The target was a bacterial response regulator containing a CheY-like receiver domain and an AraC-type DNA-binding domain.

Target sequence, which may cover just one domain: MRALIVDDDFYSRSFLEYILHPYARCDVAVNGEDAVMVFKRALEAGEPYALVFMDLLMPVIDGPRALNEIREIEKDFGLDADGRCKIVITSVLEDGEETHNAMYLGGATSFLQKPVDEKSILAELTRLGCITPEAES

Starting binder sequence: SKSPAEYAAELKQKLAKKLVAEFQDPKYADMVQAGLDILASDDPDWMQKFYDLETELRKQVKADEAAAQ

The predicted pose of the binder on its target:
């Protein structure tokens, strides 16, 4: 599968890329505008991302806006809930209004609080149907 | 194609260079060295440990920068 990692922090991107690399071809974006552009290009090319990891509170990235734009792009392409990507938001903040808004109003699929760990990431991806349990060894 | 060991070795080199370049203030030297020691280790959990350490280092730097404003 293809995965898009949206985070302006090199270490966060490197960690996710390392954990995901057995399961996915990963691309990275360092801001919301680049994420939307890369996502749209992949969809237009017939190679859509199945998975997006997005930092909600990036200092220079409008995460909530990028989330909304990605969902609008999918809608314009005629994708429904079954055909659209899984979006996992990450945040250093505890569960709160921003996380709730992203999950229930913005169309995010899941939330993981930073600092994330390998077990939590793989467990969530298994729960979402992105990977199988045998790939966890 | 790269083996898992080759991929890890290349990534460790990139992480070490970035860590040293970004955190040059001597007040962070002990944490930077701890990060370099993790990268130099054969610990199978090195990536998780490095990520946890960098997260704490970044938190400290952000707090210090906010206090300086």
């Amino acid at each position: 599968m293809r995965a898009l990692i949206v985070d302006d922090d090199f270490y966060s991107r490197s960690f996710l890329e390392y954990i995901l690399h057995p399961y996915a071809r990963c691309d990275v974006a360092v801001n919301g505008e680049d994420a939307v552009m890369v996502f749209k290009r992949a969809l237009e090319a017939g190679e859509p991302y199945a998975l997006v990891f997005m930092d909600l509170l990036m200092p220079v990235i409008d995460g909530p806006r990028a989330l909304n734009e990605i969902r609008e792009i999918e809608k314009d392409f005629g994708l429904d809930a079954d055909g659209r990507c899984k979006i996992v938001i990450t945040s250093v903040l505890e569960d709160g209004e921003e996380t709730h808004n992203a999950m229930y109003l913005g169309g995010a699929t899941s939330f993981l609080q930073k600092p994330v760990d390998e077990k939590s990431i793989l467990a969530e991806l298994t729960r979402l149907g992105c990977i199988t349990p045998e790939a966890e060894s | 194609s790269k083996s898992p060991a080759e991929y890890a070795a290349e990534l460790k080199q990139k992480l070490a260079k970035k860590l040293v370049a970004e955190f040059q203030d001597p007040k962070y030297a002990d944490m930077v060295q701890a990060g370099l020691d993790i990268l130099a280790s054969d610990d199978p959990d090195w990536m998780q440990k490095f990520y946890d350490l960098e997260t704490e280092l970044r938190k400290q730097v952000k707090a210090d920068e906010a206090a300086a404003q």

Every structure and binding outcome here came from prediction, not measurement.

The first mutant combined A8I and Y51Q. Binder A8 only grazed target Y18, whereas binder Y51 nestled among target Y11, S12, F15, P115 and V116. With both mutations, the binder was predicted to bind less avidly, so the starting design remained the parent. No reliable pose emerged. Losing the broad aromatic surface at position 51 was a plausible cause, though A8I may have contributed.

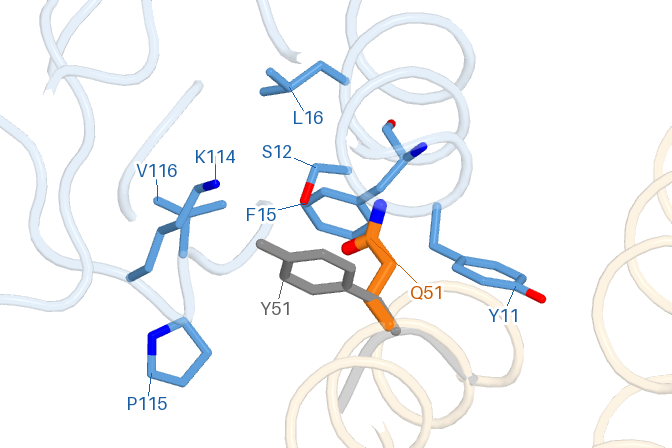
Y51Q overlaid on the parent's pose near target Y11, S12, F15 and V116, with the old side chain gray, the new one orange and target residues blue. These views use one predicted model apiece and draw its polar contacts as dashes; the text goes by what most predictions agree on, which may be fewer bonds.

K18Q changed a lysine in the binder's first helix that lay against target F10 and Y11 and made a backbone hydrogen bond to Y11. The mutation brought a predicted affinity gain, and this mutant became the parent. Glutamine kept those contacts, and binder W46 gained a hydrogen bond to target Y18. A shorter, neutral side chain may have suited the two aromatic rings better.

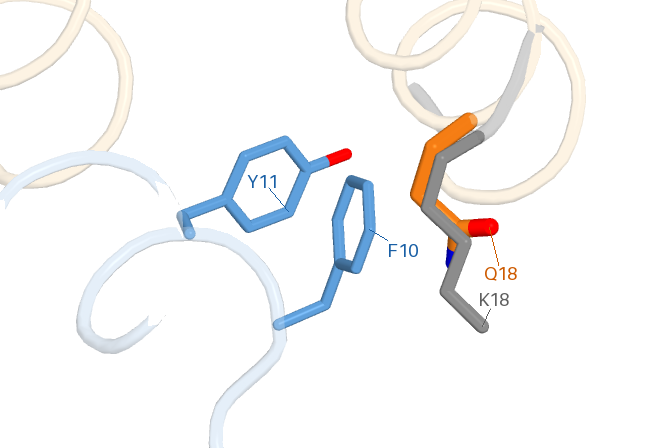
K18Q beside target F10 and Y11.

Q18R replaced that glutamine, still resting on target F10 and Y11, with arginine. The variant showed far poorer predicted binding and was dropped. It could not be placed on the target with confidence, but the result fitted the idea that a long, positive side chain was unwelcome here.

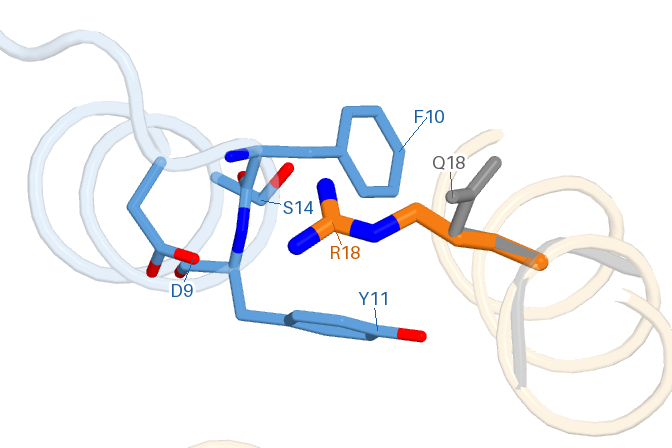
Q18R overlaid on the parent's pose near target D9, F10, Y11 and S14.

E22D shortened a first-helix glutamate that hydrogen-bonded to target Y11. With E22D, the binder was expected to bind far more avidly, and the mutation was carried forward. Aspartate kept the bond and also pressed against Y11, while binder M47 lost contact with target S14. The shorter side chain perhaps held its carboxylate by the tyrosine with less flexibility to give up.

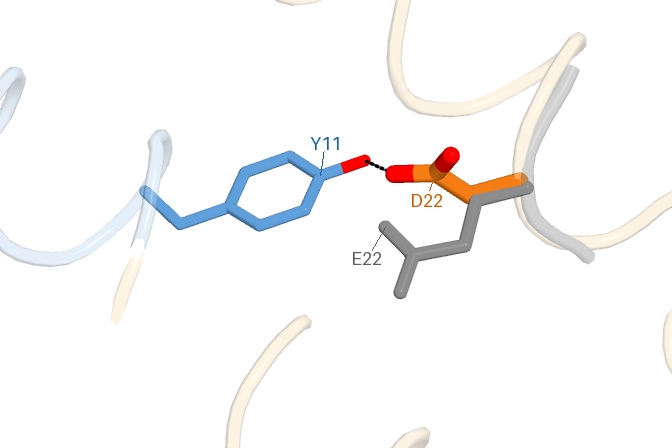
E22D beside target Y11.

L15M and Q18W altered two binder residues that both touched target F10 and Y11. The pair produced a large predicted loss of affinity and was discarded. No dependable pose was found. Tryptophan may have crowded the target's rings, but its effect could not be separated from the methionine's.

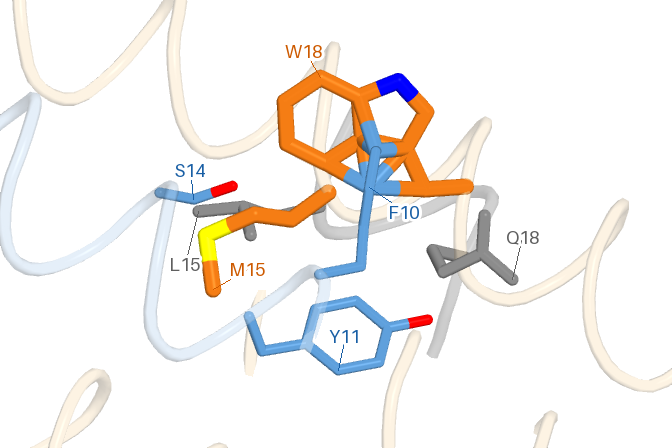
Q18W and L15M near target F10, Y11 and S14.

W46I removed a tryptophan in the binder's third helix that both leaned on target Y18 and hydrogen-bonded to it. The variant showed much poorer computed binding, so W46 stayed. Isoleucine made no lasting target contact, and binder Y51 lost a hydrogen bond to target S12. Smaller and lacking the indole NH, isoleucine probably could fill neither of tryptophan's roles.

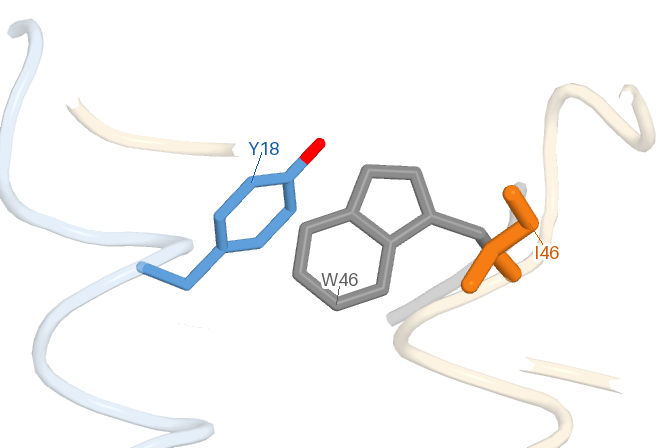
W46I beside target Y18.

E54T and R58Q came together in the third helix. Binder E54 touched target Y11 but sat near the like charge of target D9, with which binder R58 formed a salt bridge. With both mutations, the binder was predicted to bind more avidly and became the parent. T54 still touched Y11 and Q58 hydrogen-bonded to D9, although binder L15 lost contact with target Y11 and binder Y51 lost its bond to target S12. Relieving the repulsion may have outweighed losing the salt bridge, but neither mutation was tested alone.

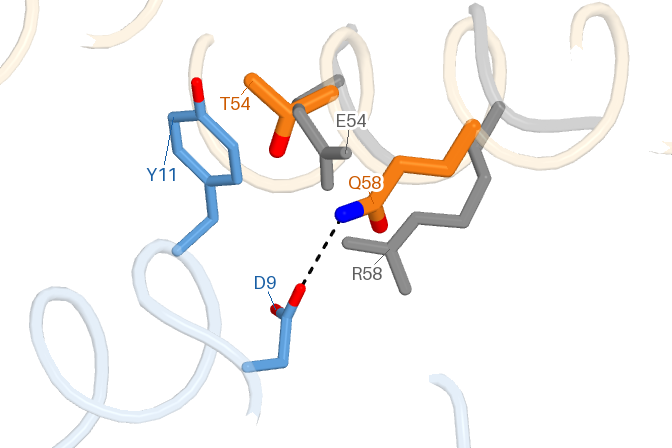
R58Q and E54T near target D9 and Y11.

K14E reversed the charge of a first-helix residue that only brushed target F10. Predicted affinity came out about level, and the parent was retained. Glutamate made equally little contact, suggesting that charge mattered little at this edge of the interface.

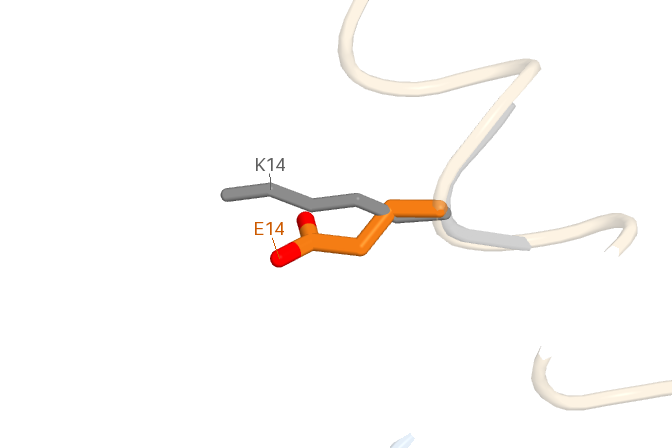
K14E, with no target residue near enough to be drawn.

Y7F and F50I changed two binder aromatics: Y7 lay against target Y18 and H21, and F50 against target Y11. The variant showed essentially unchanged predicted binding and was not adopted. F7 kept both contacts and added target E17, while I50 had no stable partner. Binder L15 regained target Y11, and binder Y51 left that residue but hydrogen-bonded to the backbone of target V116. Gains and losses may have cancelled.

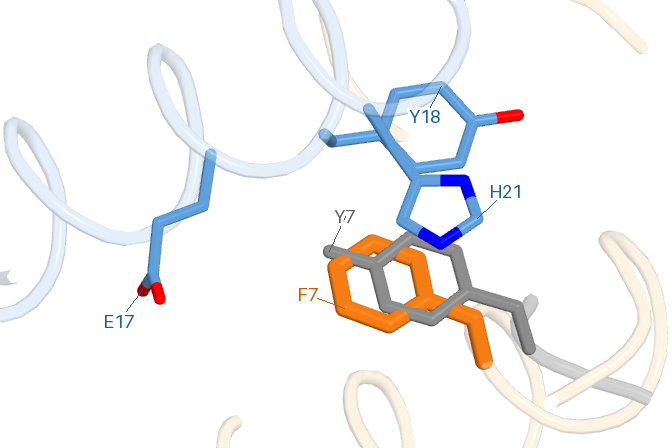
Y7F near target E17, Y18 and H21.

L19M was paired with Y51R. Binder L19 made a backbone hydrogen bond to target Y11, and binder Y51 contacted target Y11, S12, F15 and V116. With these mutations, the binder was expected to bind far less avidly, and the parent stood. M19 kept the backbone bond, but R51 only touched F15 and bonded to the V116 backbone. Binder L15 and Q48 lost their packing against target F10 and F15 respectively, and binder W46 lost its bond to target Y18. As in the first mutant, losing the ring at 51 was a likely but unisolated cause.

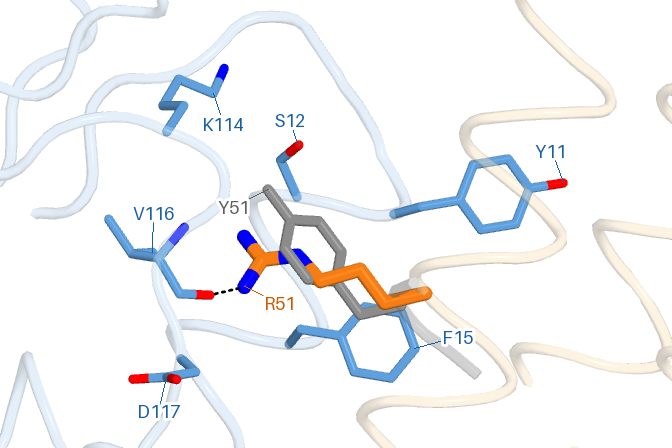
Y51R among target Y11, S12, F15, K114, V116 and D117.

L15F enlarged a first-helix leucine that rested on target F10. The mutation led to a predicted affinity loss and was left behind. Phenylalanine reached target S14 as well as F10, but binder W46 lost its hydrogen bond to target Y18. The bulkier ring may have nudged the binder out of its best fit.

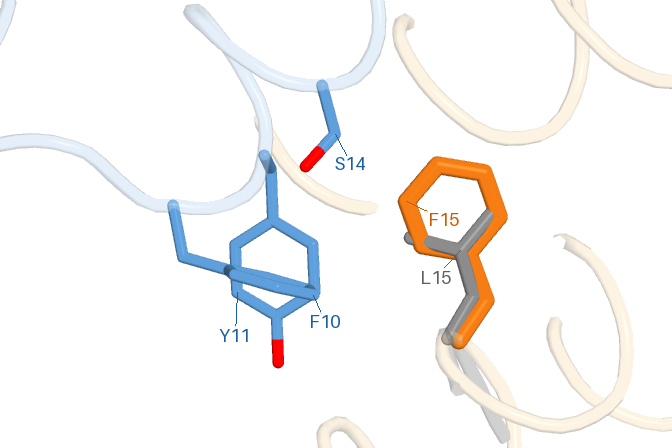
L15F near target F10, Y11 and S14.

D22V replaced the binder aspartate that hydrogen-bonded to target Y11. The variant showed poorer modelled binding, so D22 was kept. Valine held no consistent target contact, and binder Q18 lost its backbone bond to Y11, although binder L15 now touched that tyrosine. Valine's side chain cannot hydrogen-bond, which probably loosened the hold on Y11.

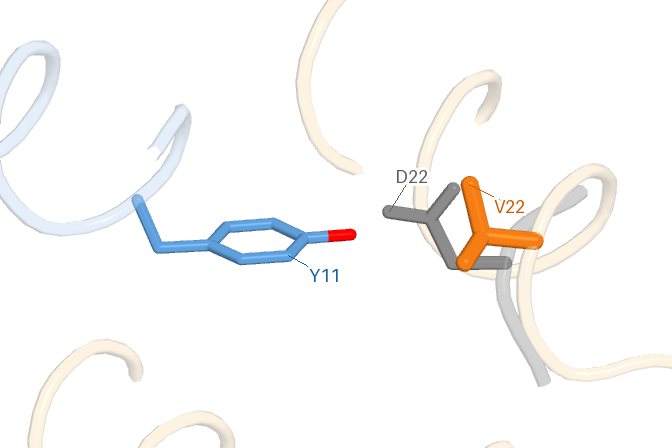
D22V beside target Y11.

L11I and Q18L both fell in the first helix, where L11 touched target Y18 and Q18 touched target F10 and Y11. With this pair, the binder was predicted to bind less avidly, and neither mutation was kept. Binder L18 preserved glutamine's contacts, backbone bond included, and binder L15 picked up target Y11, but I11 no longer met the target steadily. Isoleucine's branching near the backbone may have cost it reach, though lost polarity at position 18 could also have mattered.

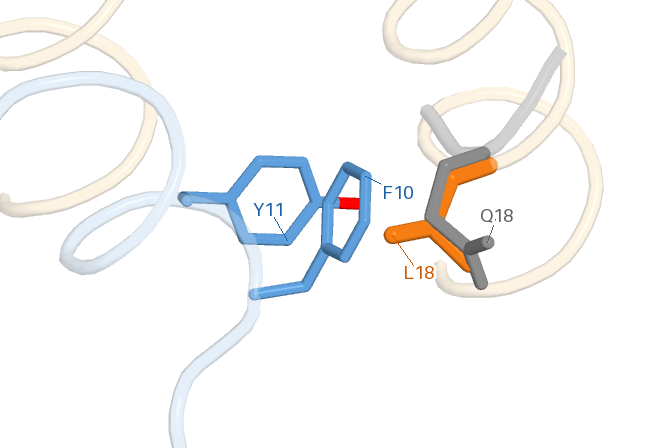
Q18L beside target F10 and Y11.

K14I and D22N changed the binder lysine that skimmed target F10 and the aspartate bonded to target Y11. The outcome was a steep fall in predicted affinity, leaving the parent in place. The contacts did not explain it, since I14 now packed against F10 and N22 kept the hydrogen bond. Negative charge at 22 may have mattered, but uncharged valine had cost less, so K14I could not be excused.

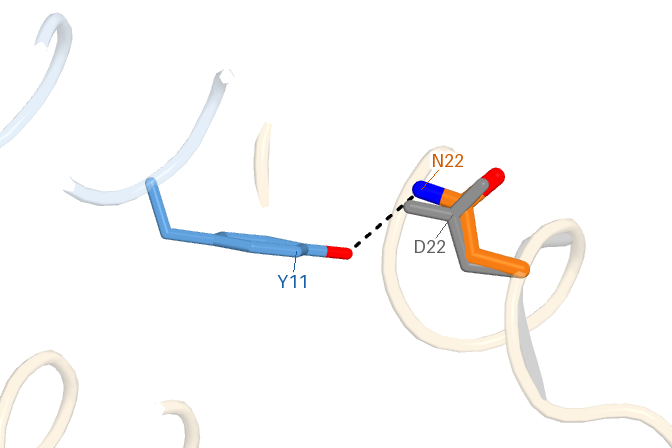
D22N beside target Y11.

A8L enlarged the first-helix alanine that scarcely reached target Y18. The variant showed poorer predicted binding and was set aside. Leucine engaged Y18 no better, and binder W46 lost its hydrogen bond to that residue, while binder K14 settled against target F10. Extra bulk may have disturbed the arrangement around Y18, consistent with the earlier mutant containing A8I.

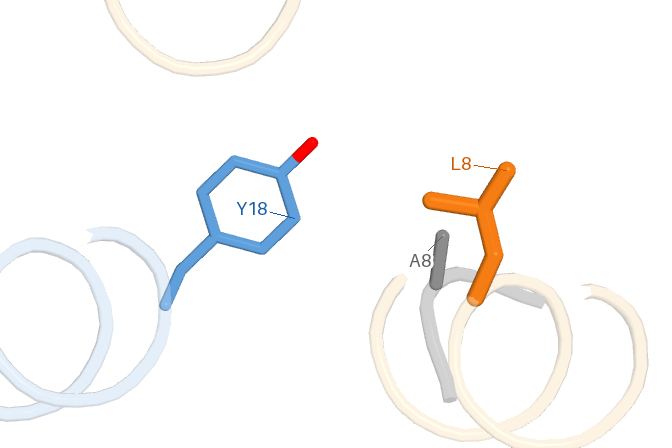
A8L beside target Y18.

Q48I replaced a third-helix glutamine that lay against target F15 and D117 and hydrogen-bonded to the backbone of target E118. With Q48I, the binder was expected to bind far less avidly, so Q48 stayed. Isoleucine retained only the F15 contact. Binder Y51 gained a bond to target S12 but left target V116, and binder W46 lost its bond to target Y18. A nonpolar side chain probably suited this acidic stretch and its available backbone poorly.

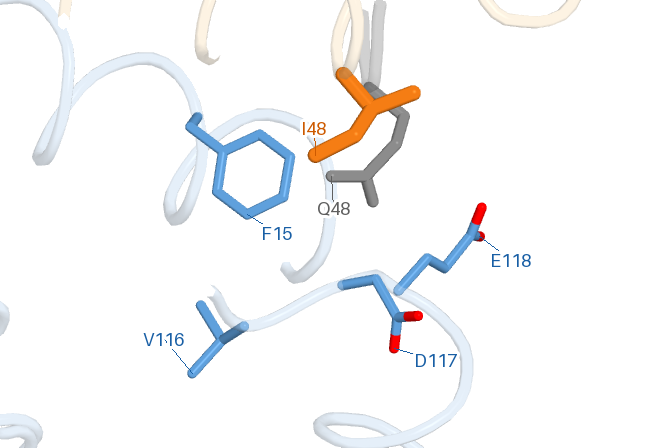
Q48I near target F15, V116, D117 and E118.

The best design overall carried K18Q, E22D, E54T and R58Q. It had a confidently modelled interface and was predicted to bind far better than the start.

Its sequence: SKSPAEYAAELKQKLAKQLVADFQDPKYADMVQAGLDILASDDPDWMQKFYDLTTELQKQVKADEAAAQ

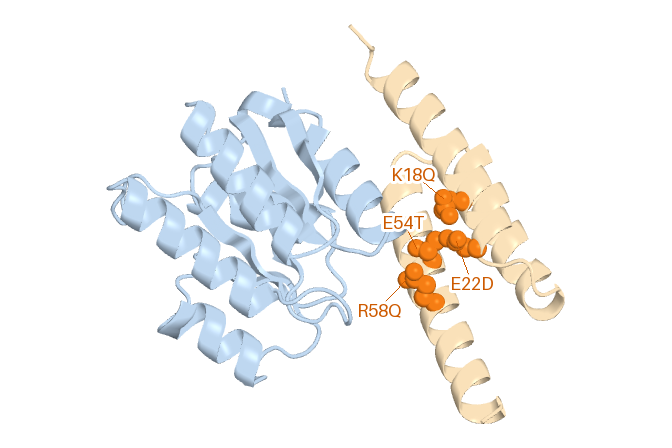
The whole final complex, with the target pale blue, the binder pale orange and the side chains that differ from the start as orange spheres.

The predictions favored a binder that covered the target's aromatic residues while satisfying nearby polar groups. Binder Y7, L11 and W46 gathered around target Y18, with the tryptophan supplying both a broad ring and a hydrogen bond. Binder M47, Q48 and Y51 covered target F15, where position 48 appeared to need a polar side chain reaching the E118 backbone, and position 51 probably an aromatic ring. Around target F10 and Y11, the preferred binder residues were leucine at 15, neutral glutamine at 18 and, especially, a short, hydrogen-bonding aspartate at 22. Near target D9, the neutral polar pair T54 and Q58 was favored over the charged one.

The predictions tolerated charge reversal at binder position 14 and the pairing of Y7F with F50I. They argued against extra bulk at 8 or 15, positive charge at 18, and branched nonpolar replacements at 22, 46 or 48. On the weaker evidence of paired mutations, they also discouraged replacing binder L11 or Y51.